# Stepwise Mutation of a Minibinder Against Bacterioferritin

The target is bacterioferritin.

Target sequence: MTKNEAIAKLAELAAVWYGNSKQHAVFAAYNKFNGYNKLAEKFAEEASEEFAEANEAINRLIELGCQPTDLATAIKTVEFDLSADPKEQLELDLKYGTDDSAIQELSLLSQAFADDYITQELIQKWIKGEKEHIDWNRQHRQLIEKVGYDNYLLEML

Starting binder sequence: SPAKDMLKKLKNYLALLKKLVKEAEESGDPEDKEDLAFYKQQVKNVKEDIVQLEAAIAEMEAAAQ

This is the structural model for those sequences.
Amino acid sequence: MTKNEAIAKLAELAAVWYGNSKQHAVFAAYNKFNGYNKLAEKFAEEASEEFAEANEAINRLIELGCQPTDLATAIKTVEFDLSADPKEQLELDLKYGTDDSAIQELSLLSQAFADDYITQELIQKWIKGEKEHIDWNRQHRQLIEKVGYDNYLLEML
Amino acid sequence: SPAKDMLKKLKNYLALLKKLVKEAEESGDPEDKEDLAFYKQQVKNVKEDIVQLEAAIAEMEAAAQ
Repeated sequence: MTKNEAIAKLAELAAVWYGNSKQHAVFAAYNKFNGYNKLAEKFAEEASEEFAEANEAINRLIELGCQPTDLATAIKTVEFDLSADPKEQLELDLKYGTDDSAIQELSLLSQAFADDYITQELIQKWIKGEKEHIDWNRQHRQLIEKVGYDNYLLEML
Repeated sequence: SPAKDMLKKLKNYLALLKKLVKEAEESGDPEDKEDLAFYKQQVKNVKEDIVQLEAAIAEMEAAAQ
């Protein structure tokens, strides 16, 4: 991946994270309305973190010399599927969070910025956050399987 | 009462979670062992929920005096 391709890819990730942030905010809102308060708090936290990650990407792109026209991709609308049902929310989250390309993609970006310690460190932080999100999703899906959905939802109140 | 019914459900669920923790501790499955800390955290969460609900019930009963 060339440096220019990596910069373009970083802008695309910002747009994806803005969209993911909105998706998770809606999941949080549905869960709060339905009384699943622990799940609502978790998705609200994730929405906040993804918004911050998108902003970090924008800030770093500007520091790397991007002009406004270079950032047009970062503000494009990226649409995500929505659901009011927590089990479906976890499945949709899996679709976007456990694609084996997500961490590989960040890893390739890290390599493209090998001589840029600041960007490298930022990408490594994002990789760690993605891994934690993937593990959280897997553990919750496994809990549903092991204890049943009704008991899982009882814990999420 | 709805609150007391919920308390019973939480206590039954706590028992199930404790069984799951014990099974994970005794399991030869590496995935179960990796997730043991997660299961123990769920036990802790439900114990805290039970304490909070018991306190809320006691408060409601005192207020009805």

All structures here, and the effect of every mutation on binding, are computed predictions rather than measurements.

## Contacts along the first and second helices

Step 1 mutates the binder's Tyr13 to Arg and Glu31 to Asp. The model says the pair greatly weakens the interface relative to the parent, meaning the best design so far. In the parent, Tyr13 on the first helix lies against target Val147, Asn151 and Glu155, hydrogen bonding to the last. Glu31, on the second helix, forms a salt bridge with target Arg138 and a hydrogen bond with Gln142.

The variant cannot be placed reliably on the target. Losing the ring or shortening the acid could each be responsible, and neither mutation is kept.

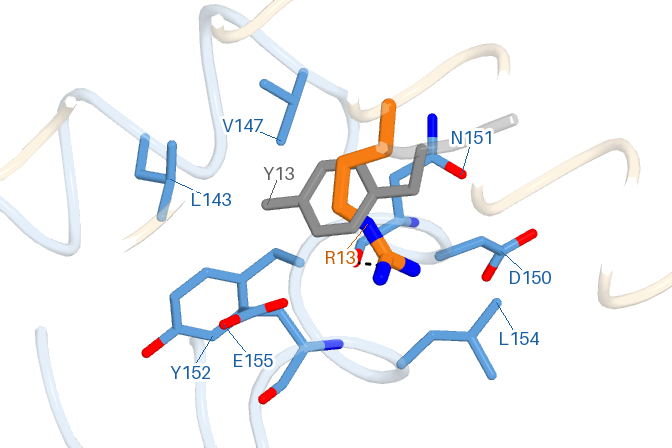
Tyr13 to Arg, with the old side chain in gray, the new one in orange, and target residues including Val147, Asn151 and Glu155 in blue. Here and below, any dashes link polar atoms that lie close in one sampled model; the description keeps to bonds found in a majority of the models.

In step 2, with Tyr39 to Gln, predicted binding suffers. The parent's tyrosine, on the second helix, rests against target Lys146, while the variant's position is uncertain. A ring offers a broad surface to the hydrocarbon stem of a lysine, which flexible, polar glutamine probably cannot match. Tyr39 stays.

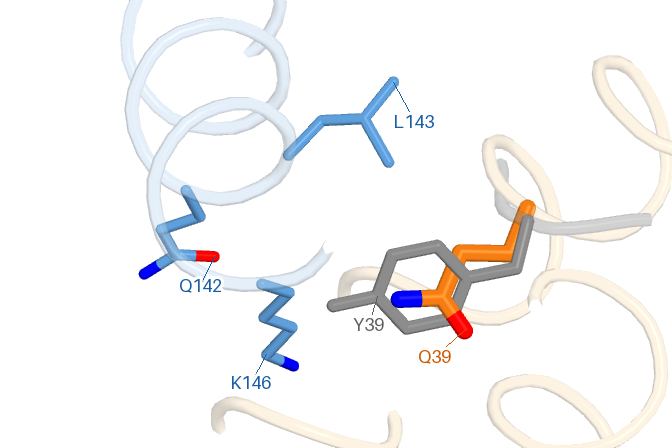
Tyr39 to Gln beside target Gln142, Leu143 and Lys146.

Step 3 compares a variant carrying Leu16 to Ser and Leu17 to Glu with the parent, and its computed binding is much worse. On the parent's first helix, Leu16 meets target Val147, and Leu17 grazes Leu143, Val147 and Glu155. No dependable complex emerges for the variant. Polar side chains plausibly cover this greasy patch poorly, and a new acid might repel target Glu155. Both leucines are retained.

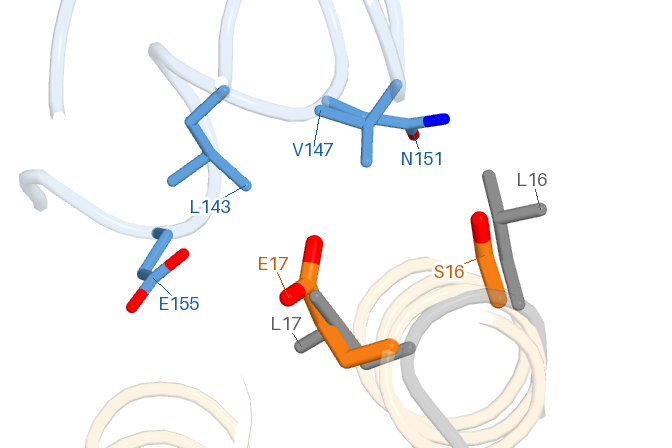
Leu16 to Ser and Leu17 to Glu, overlaid on the parent's pose, near target Leu143, Val147 and Glu155.

In step 4, Asp35 to Thr and Gln42 to Phe render the binder far less potent in predicted binding. On the second helix, Asp35 normally pairs with target Arg138 and hydrogen bonds to Gln139, while Gln42 leans on target Glu155. Threonine removes a charge and phenylalanine puts a nonpolar ring near an acid. Either could hurt, but the variant's geometry is too uncertain to tell, and it is dropped.

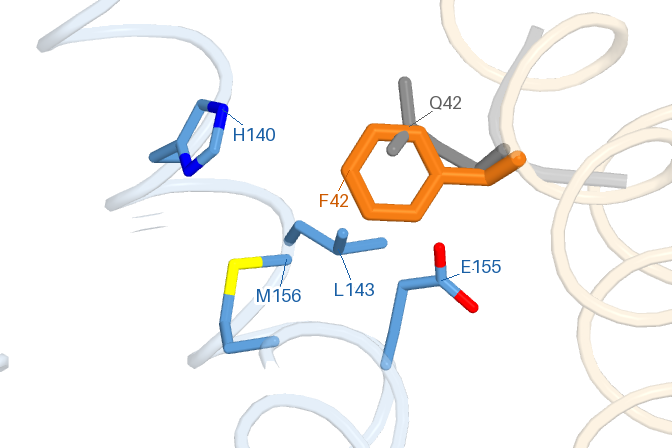
Gln42 to Phe among target His140, Leu143, Glu155 and Met156.

Following Leu10 to Tyr and Tyr13 to Phe in step 5, the modelled complex shows improved binding. On the first helix, Tyr10 keeps the leucine's contact with target Leu154 and adds a hydrogen bond to that residue's backbone. Phe13 gives up the hydrogen bond to target Glu155 but still covers Val147, Asn151 and Glu155, suggesting that the ring matters more than its hydroxyl.

The gain comes even though binder Asp49 now sits near the like charge of target Glu155. Neither mutation can be credited alone, and both pass into the new parent.

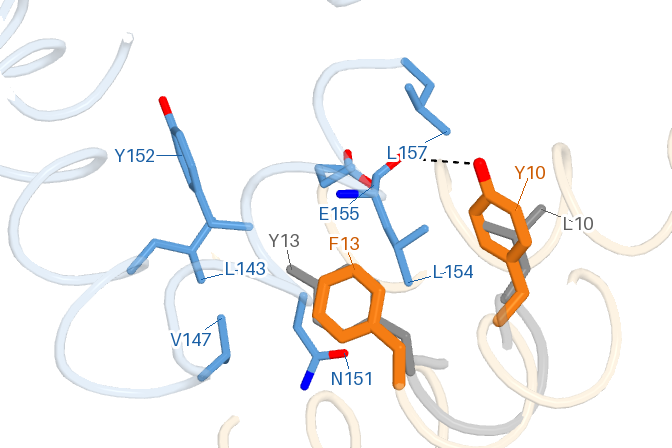
Leu10 to Tyr and Tyr13 to Phe against target Val147, Asn151, Leu154 and Glu155.

## Polar positions on the second helix

Step 6 mutates Asp32 to Tyr and Asn45 to Arg, which the model says weakens the interface. Asp32 has no consistent partner, whereas Tyr32 touches and hydrogen bonds to target Lys146. Arg45 lies against target Glu155 but loses the hydrogen bond that asparagine makes there, and binder Glu31 stops packing against target Arg138. The losses seem to outweigh the new contact, so the parent stands. Placing opposite charges close together does not guarantee a salt bridge.

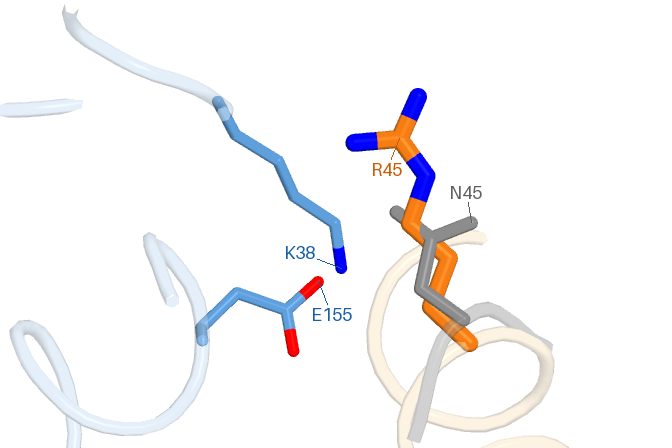
Asn45 to Arg near target Lys38 and Glu155.

When step 7 tries Asp35 to Thr alone, binding is expected to suffer. The aspartate's salt bridge to target Arg138 and hydrogen bond to Gln139 vanish, leaving threonine only brushing Gln142. Binder Glu31 also loses its hold on target Arg138, and binder Gln42 leaves target Glu155, although binder Tyr39 gains contact with target Leu143. The acid appears to help seat this whole stretch of helix, and it is kept.

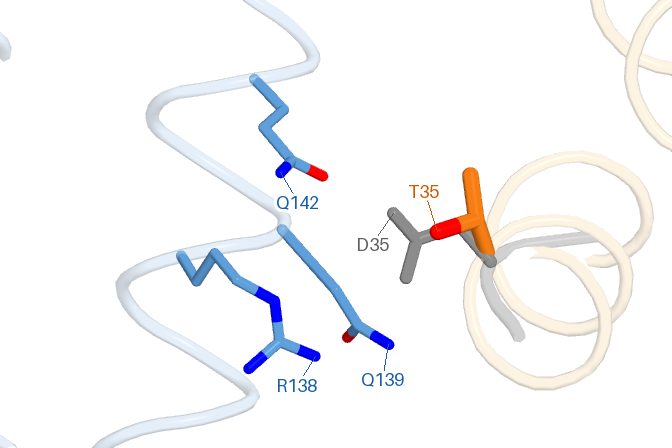
Asp35 to Thr facing target Arg138, Gln139 and Gln142.

## The aromatic side chains and their neighbors

Step 8 sets the Phe13 to Arg variant against the parent, and its predicted binding is judged far worse. The ring that covers target Val147, Asn151 and Glu155 is gone, and the binder finds no convincing placement. Arginine now fares badly without the second mutation it had in step 1. Despite the nearby acid, this site seems to need a flat nonpolar surface, and Phe13 remains.

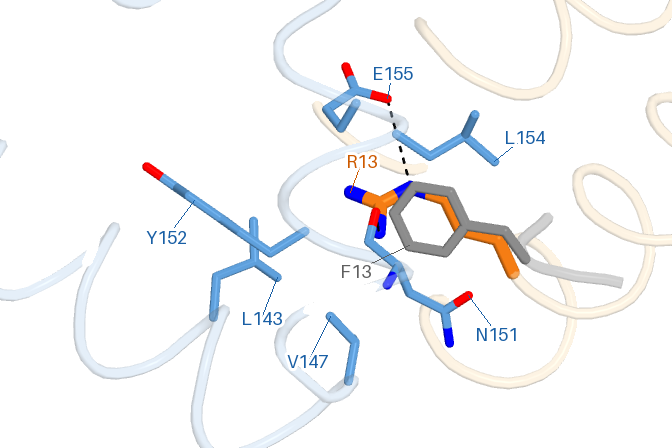
Phe13 to Arg beside target Val147, Asn151 and Glu155.

In step 9, Phe38 to Tyr makes the design a much less potent binder in the prediction. Both rings, projecting from the second helix, lie against target Gln139, His140 and Leu143, so the contacts do not explain the drop. One possibility is that the hydroxyl is shielded from water without finding a partner. The mutation is discarded.

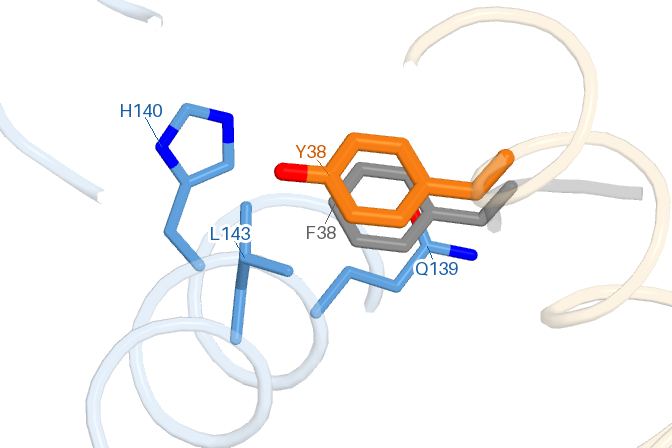
Phe38 to Tyr against target Gln139, His140 and Leu143.

After Phe38 to Val and Tyr39 to Glu in step 10, the computed complex shows severely impaired binding. The parent's adjacent rings cover target Gln139, His140, Leu143 and Lys146, and without them no trustworthy arrangement appears. Valine is probably too small to stand in for phenylalanine, and any attraction between glutamate and target Lys146 fails to rescue the pair. Both rings stay.

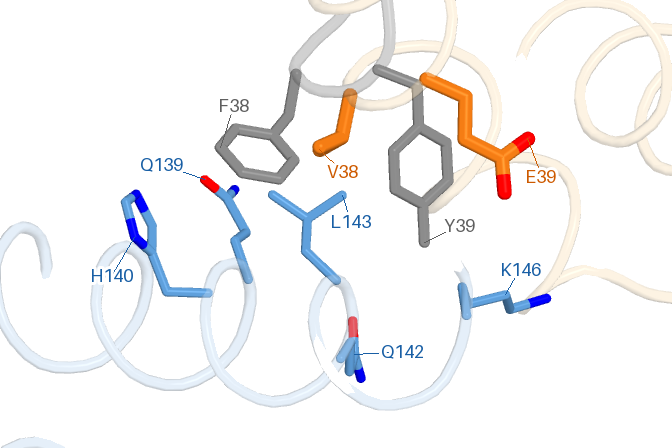
Phe38 to Val and Tyr39 to Glu with target Gln139, His140, Leu143 and Lys146.

Step 11 combines Phe13 to Tyr with Phe38 to Leu, and the model reports a much weaker interface. The variant's contacts cannot be read with confidence. Tyr13 does fit against target Val147, Asn151 and Glu155 in the starting design, so suspicion falls on Leu38, which is nonpolar but lacks a flat face for target His140 and Leu143. The step does not isolate it, however, and neither mutation is adopted.

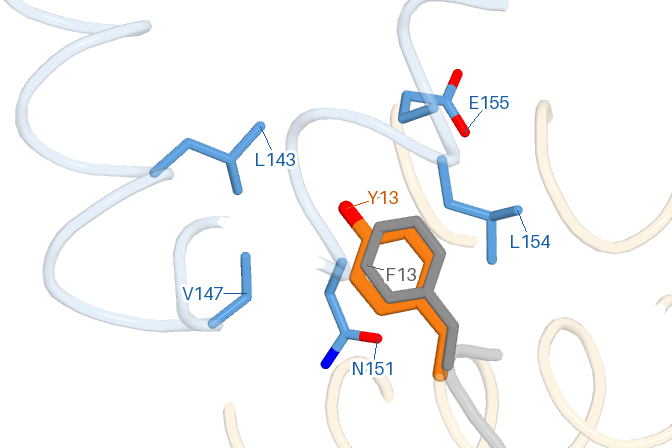
Phe13 to Tyr near target Val147, Asn151 and Glu155.

As for Lys9 to Tyr in step 12, predicted binding suffers badly. Lys9, on the first helix, only skims target Leu154, yet the variant has no well-defined position on the target. So slight a contact does not account for so large a loss. The parent keeps its lysine.

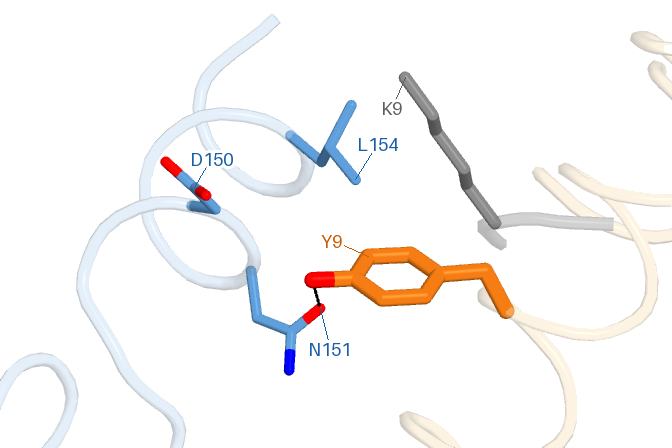
Lys9 to Tyr near target Asp150, Asn151 and Leu154.

Step 13 weighs Tyr10 to Leu plus Asp35 to Asn against the parent, and modelled binding comes out worse. Leu10 cannot hydrogen bond to the backbone of target Leu154 and now hardly reaches that residue. Neutral Asn35 trades the links to target Arg138 and Gln139 for a hydrogen bond to Gln142. Binder Glu34 picks up a salt bridge with target Arg138, apparently too little to compensate, and the variant is set aside.

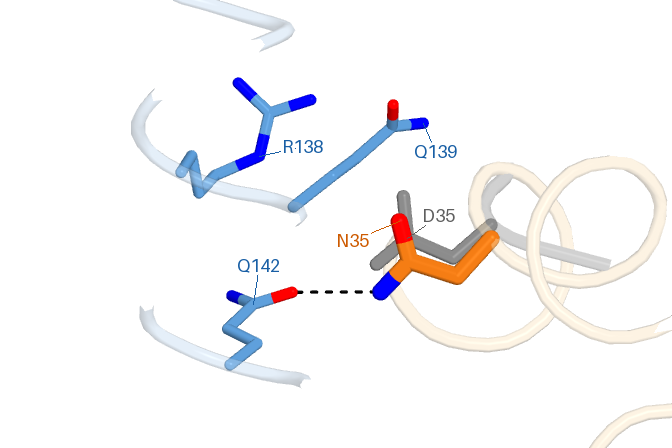
Asp35 to Asn facing target Arg138, Gln139 and Gln142.

In step 14, Met6 to Gly and Phe13 to Met are predicted to leave the design a less potent binder. Glycine loses the light touch of Met6 on target Leu154 and may also loosen the first helix. Met13 reaches target Asn151, Leu154 and Glu155 but, unlike the ring, misses Val147. Binder Gln42 also parts from target Glu155, and binder Asp49 from target Lys38. Neither mutation goes forward.

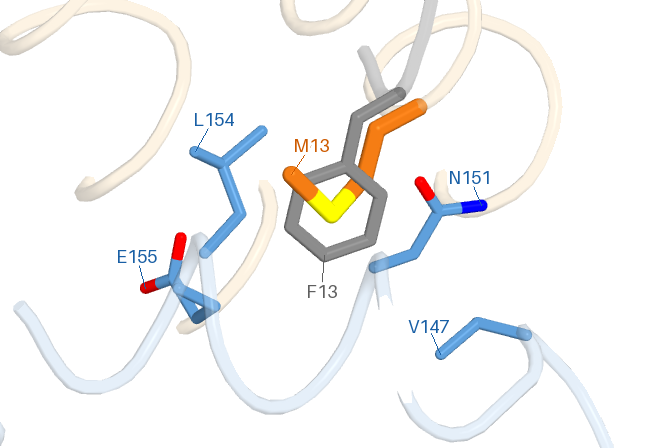
Phe13 to Met beside target Val147, Asn151, Leu154 and Glu155.

Following Phe13 to Met and Tyr39 to Phe in step 15, the predicted complex shows greatly impaired binding. Met13 again misses target Val147, and binder Gln42 again leaves target Glu155. Phe39 loses target Lys146 and only grazes Gln142, while binder Lys9 settles against target Leu154. The steeper fall than in step 14 hints that the hydroxyl of Tyr39 matters, though its removal is not tested alone. The parent is unchanged.

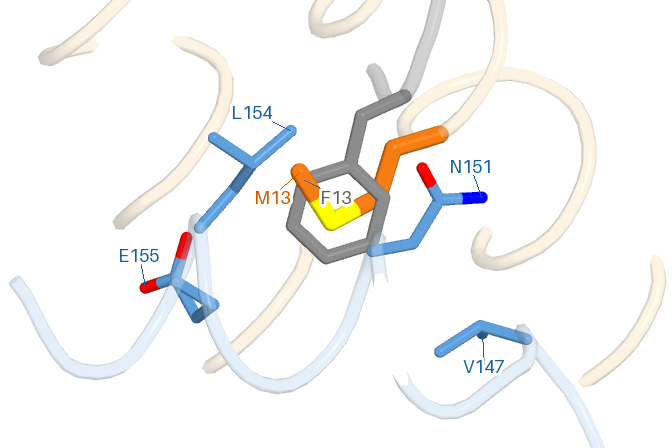
Phe13 to Met with target Val147, Asn151, Leu154 and Glu155.

## The second helix and the target's charged residues

Step 16 mutates Glu34 to Tyr and Gln42 to Arg, and the model says this strengthens the interface. Glu34 scarcely meets target Arg138 and Gln139, whereas Tyr34 lies against target Asp135 and hydrogen bonds to it. Arg42 preserves the glutamine's packing against target Leu143 and Glu155 and adds a salt bridge to Glu155. Its long stem and charged tip suit a site that is partly nonpolar and partly acidic.

Binder Asp35 also gains packing against target Gln139, and binder Asp49 no longer crowds target Glu155. The two mutations share the credit and enter the new parent together.

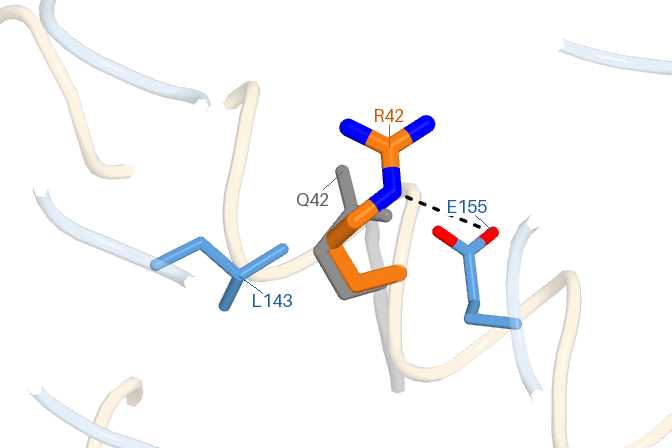
Gln42 to Arg beside target Leu143 and Glu155.

With Asp49 to His in step 17, predicted binding improves. The aspartate's salt bridge to target Lys38 is lost, but histidine nestles against target Glu155 and the terminal Leu157 and hydrogen bonds to their backbone. Binder Asn45 also gains packing against target Lys38 and Glu155. An exposed salt bridge is often worth little, and a polar ring probably fits this acidic end of the target better than another acid. His49 joins the parent.

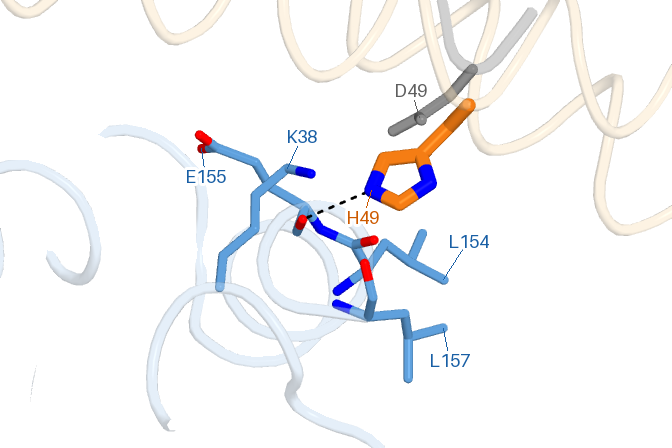
Asp49 to His among target Lys38, Glu155 and Leu157.

Step 18 compares Tyr34 to Lys plus Asp35 to Asn with this parent, and computed binding is judged worse. Lys34 abandons target Asp135 and sits near target Lys131 and Arg138, where repulsion is likely. Asn35 still hydrogen bonds to target Gln139 but cannot form the salt bridge with Arg138, and binder Glu31 loses its packing against that arginine. Both mutations shift charge in the positive direction opposite a positive patch, and both are dropped.

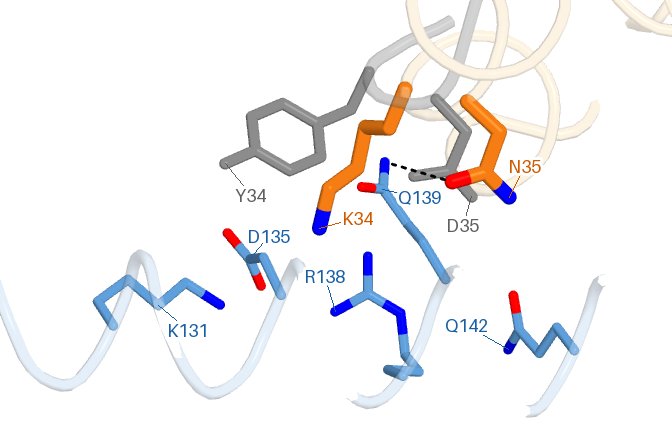
Tyr34 to Lys and Asp35 to Asn near target Lys131, Asp135, Arg138 and Gln139.

In step 19, Tyr39 to Gln renders the binder far less potent in modelled binding. The parent's tyrosine now hydrogen bonds to target Lys146, and the variant once more has no reliable placement. Glutamine can form hydrogen bonds too, but presumably lacks the reach and rigidity needed here. The loss is larger than in step 2, showing that a mutation's predicted cost depends on its background. Tyr39 is retained.

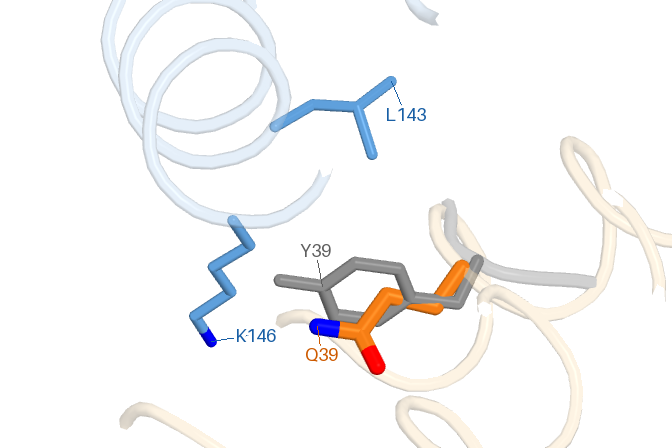
Tyr39 to Gln beside target Leu143 and Lys146.

## The whole interface

The best design comes from step 17 and is predicted to bind far better than the start, with a confidently modelled interface. It carries Leu10 to Tyr, Tyr13 to Phe, Glu34 to Tyr, Gln42 to Arg and Asp49 to His.

Final binder sequence: SPAKDMLKKYKNFLALLKKLVKEAEESGDPEDKYDLAFYKQRVKNVKEHIVQLEAAIAEMEAAAQ

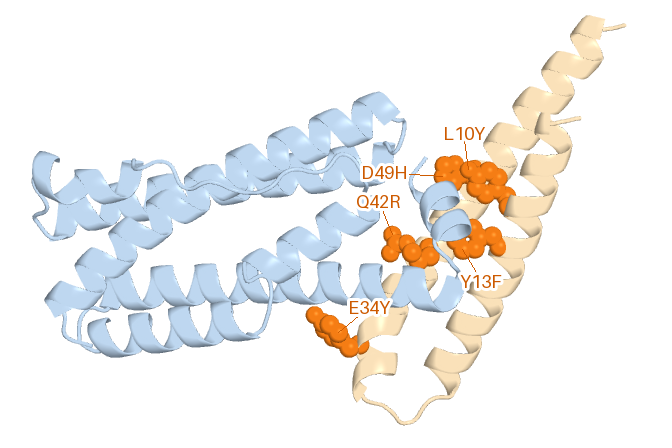
The final complex, with the target in pale blue, the binder in pale orange, and side chains that differ from the start as orange spheres.

The predictions favor a binder that covers target Leu143, Val147 and Leu154 with aromatic and nonpolar side chains. On the first helix, that means Phe13, supported by Leu16 and by a Tyr10 that reaches the target's backbone. On the second, it means phenylalanine at 38 and tyrosine at 39, facing target Lys146. Around this core, they favor acids at binder positions 31 and 35 for target Arg138, the combination of Tyr34 and Arg42 for target Asp135 and Glu155, and histidine at 49 for the end of the target chain.

They disfavor arginine at binder position 13, an added hydroxyl at 38, glutamine at 39, tyrosine at 9 and loss of the acid at 35. On the weaker evidence of paired mutations, they also argue against methionine at 13, polar residues at 16 and 17, lysine at 34 and smaller side chains at 38.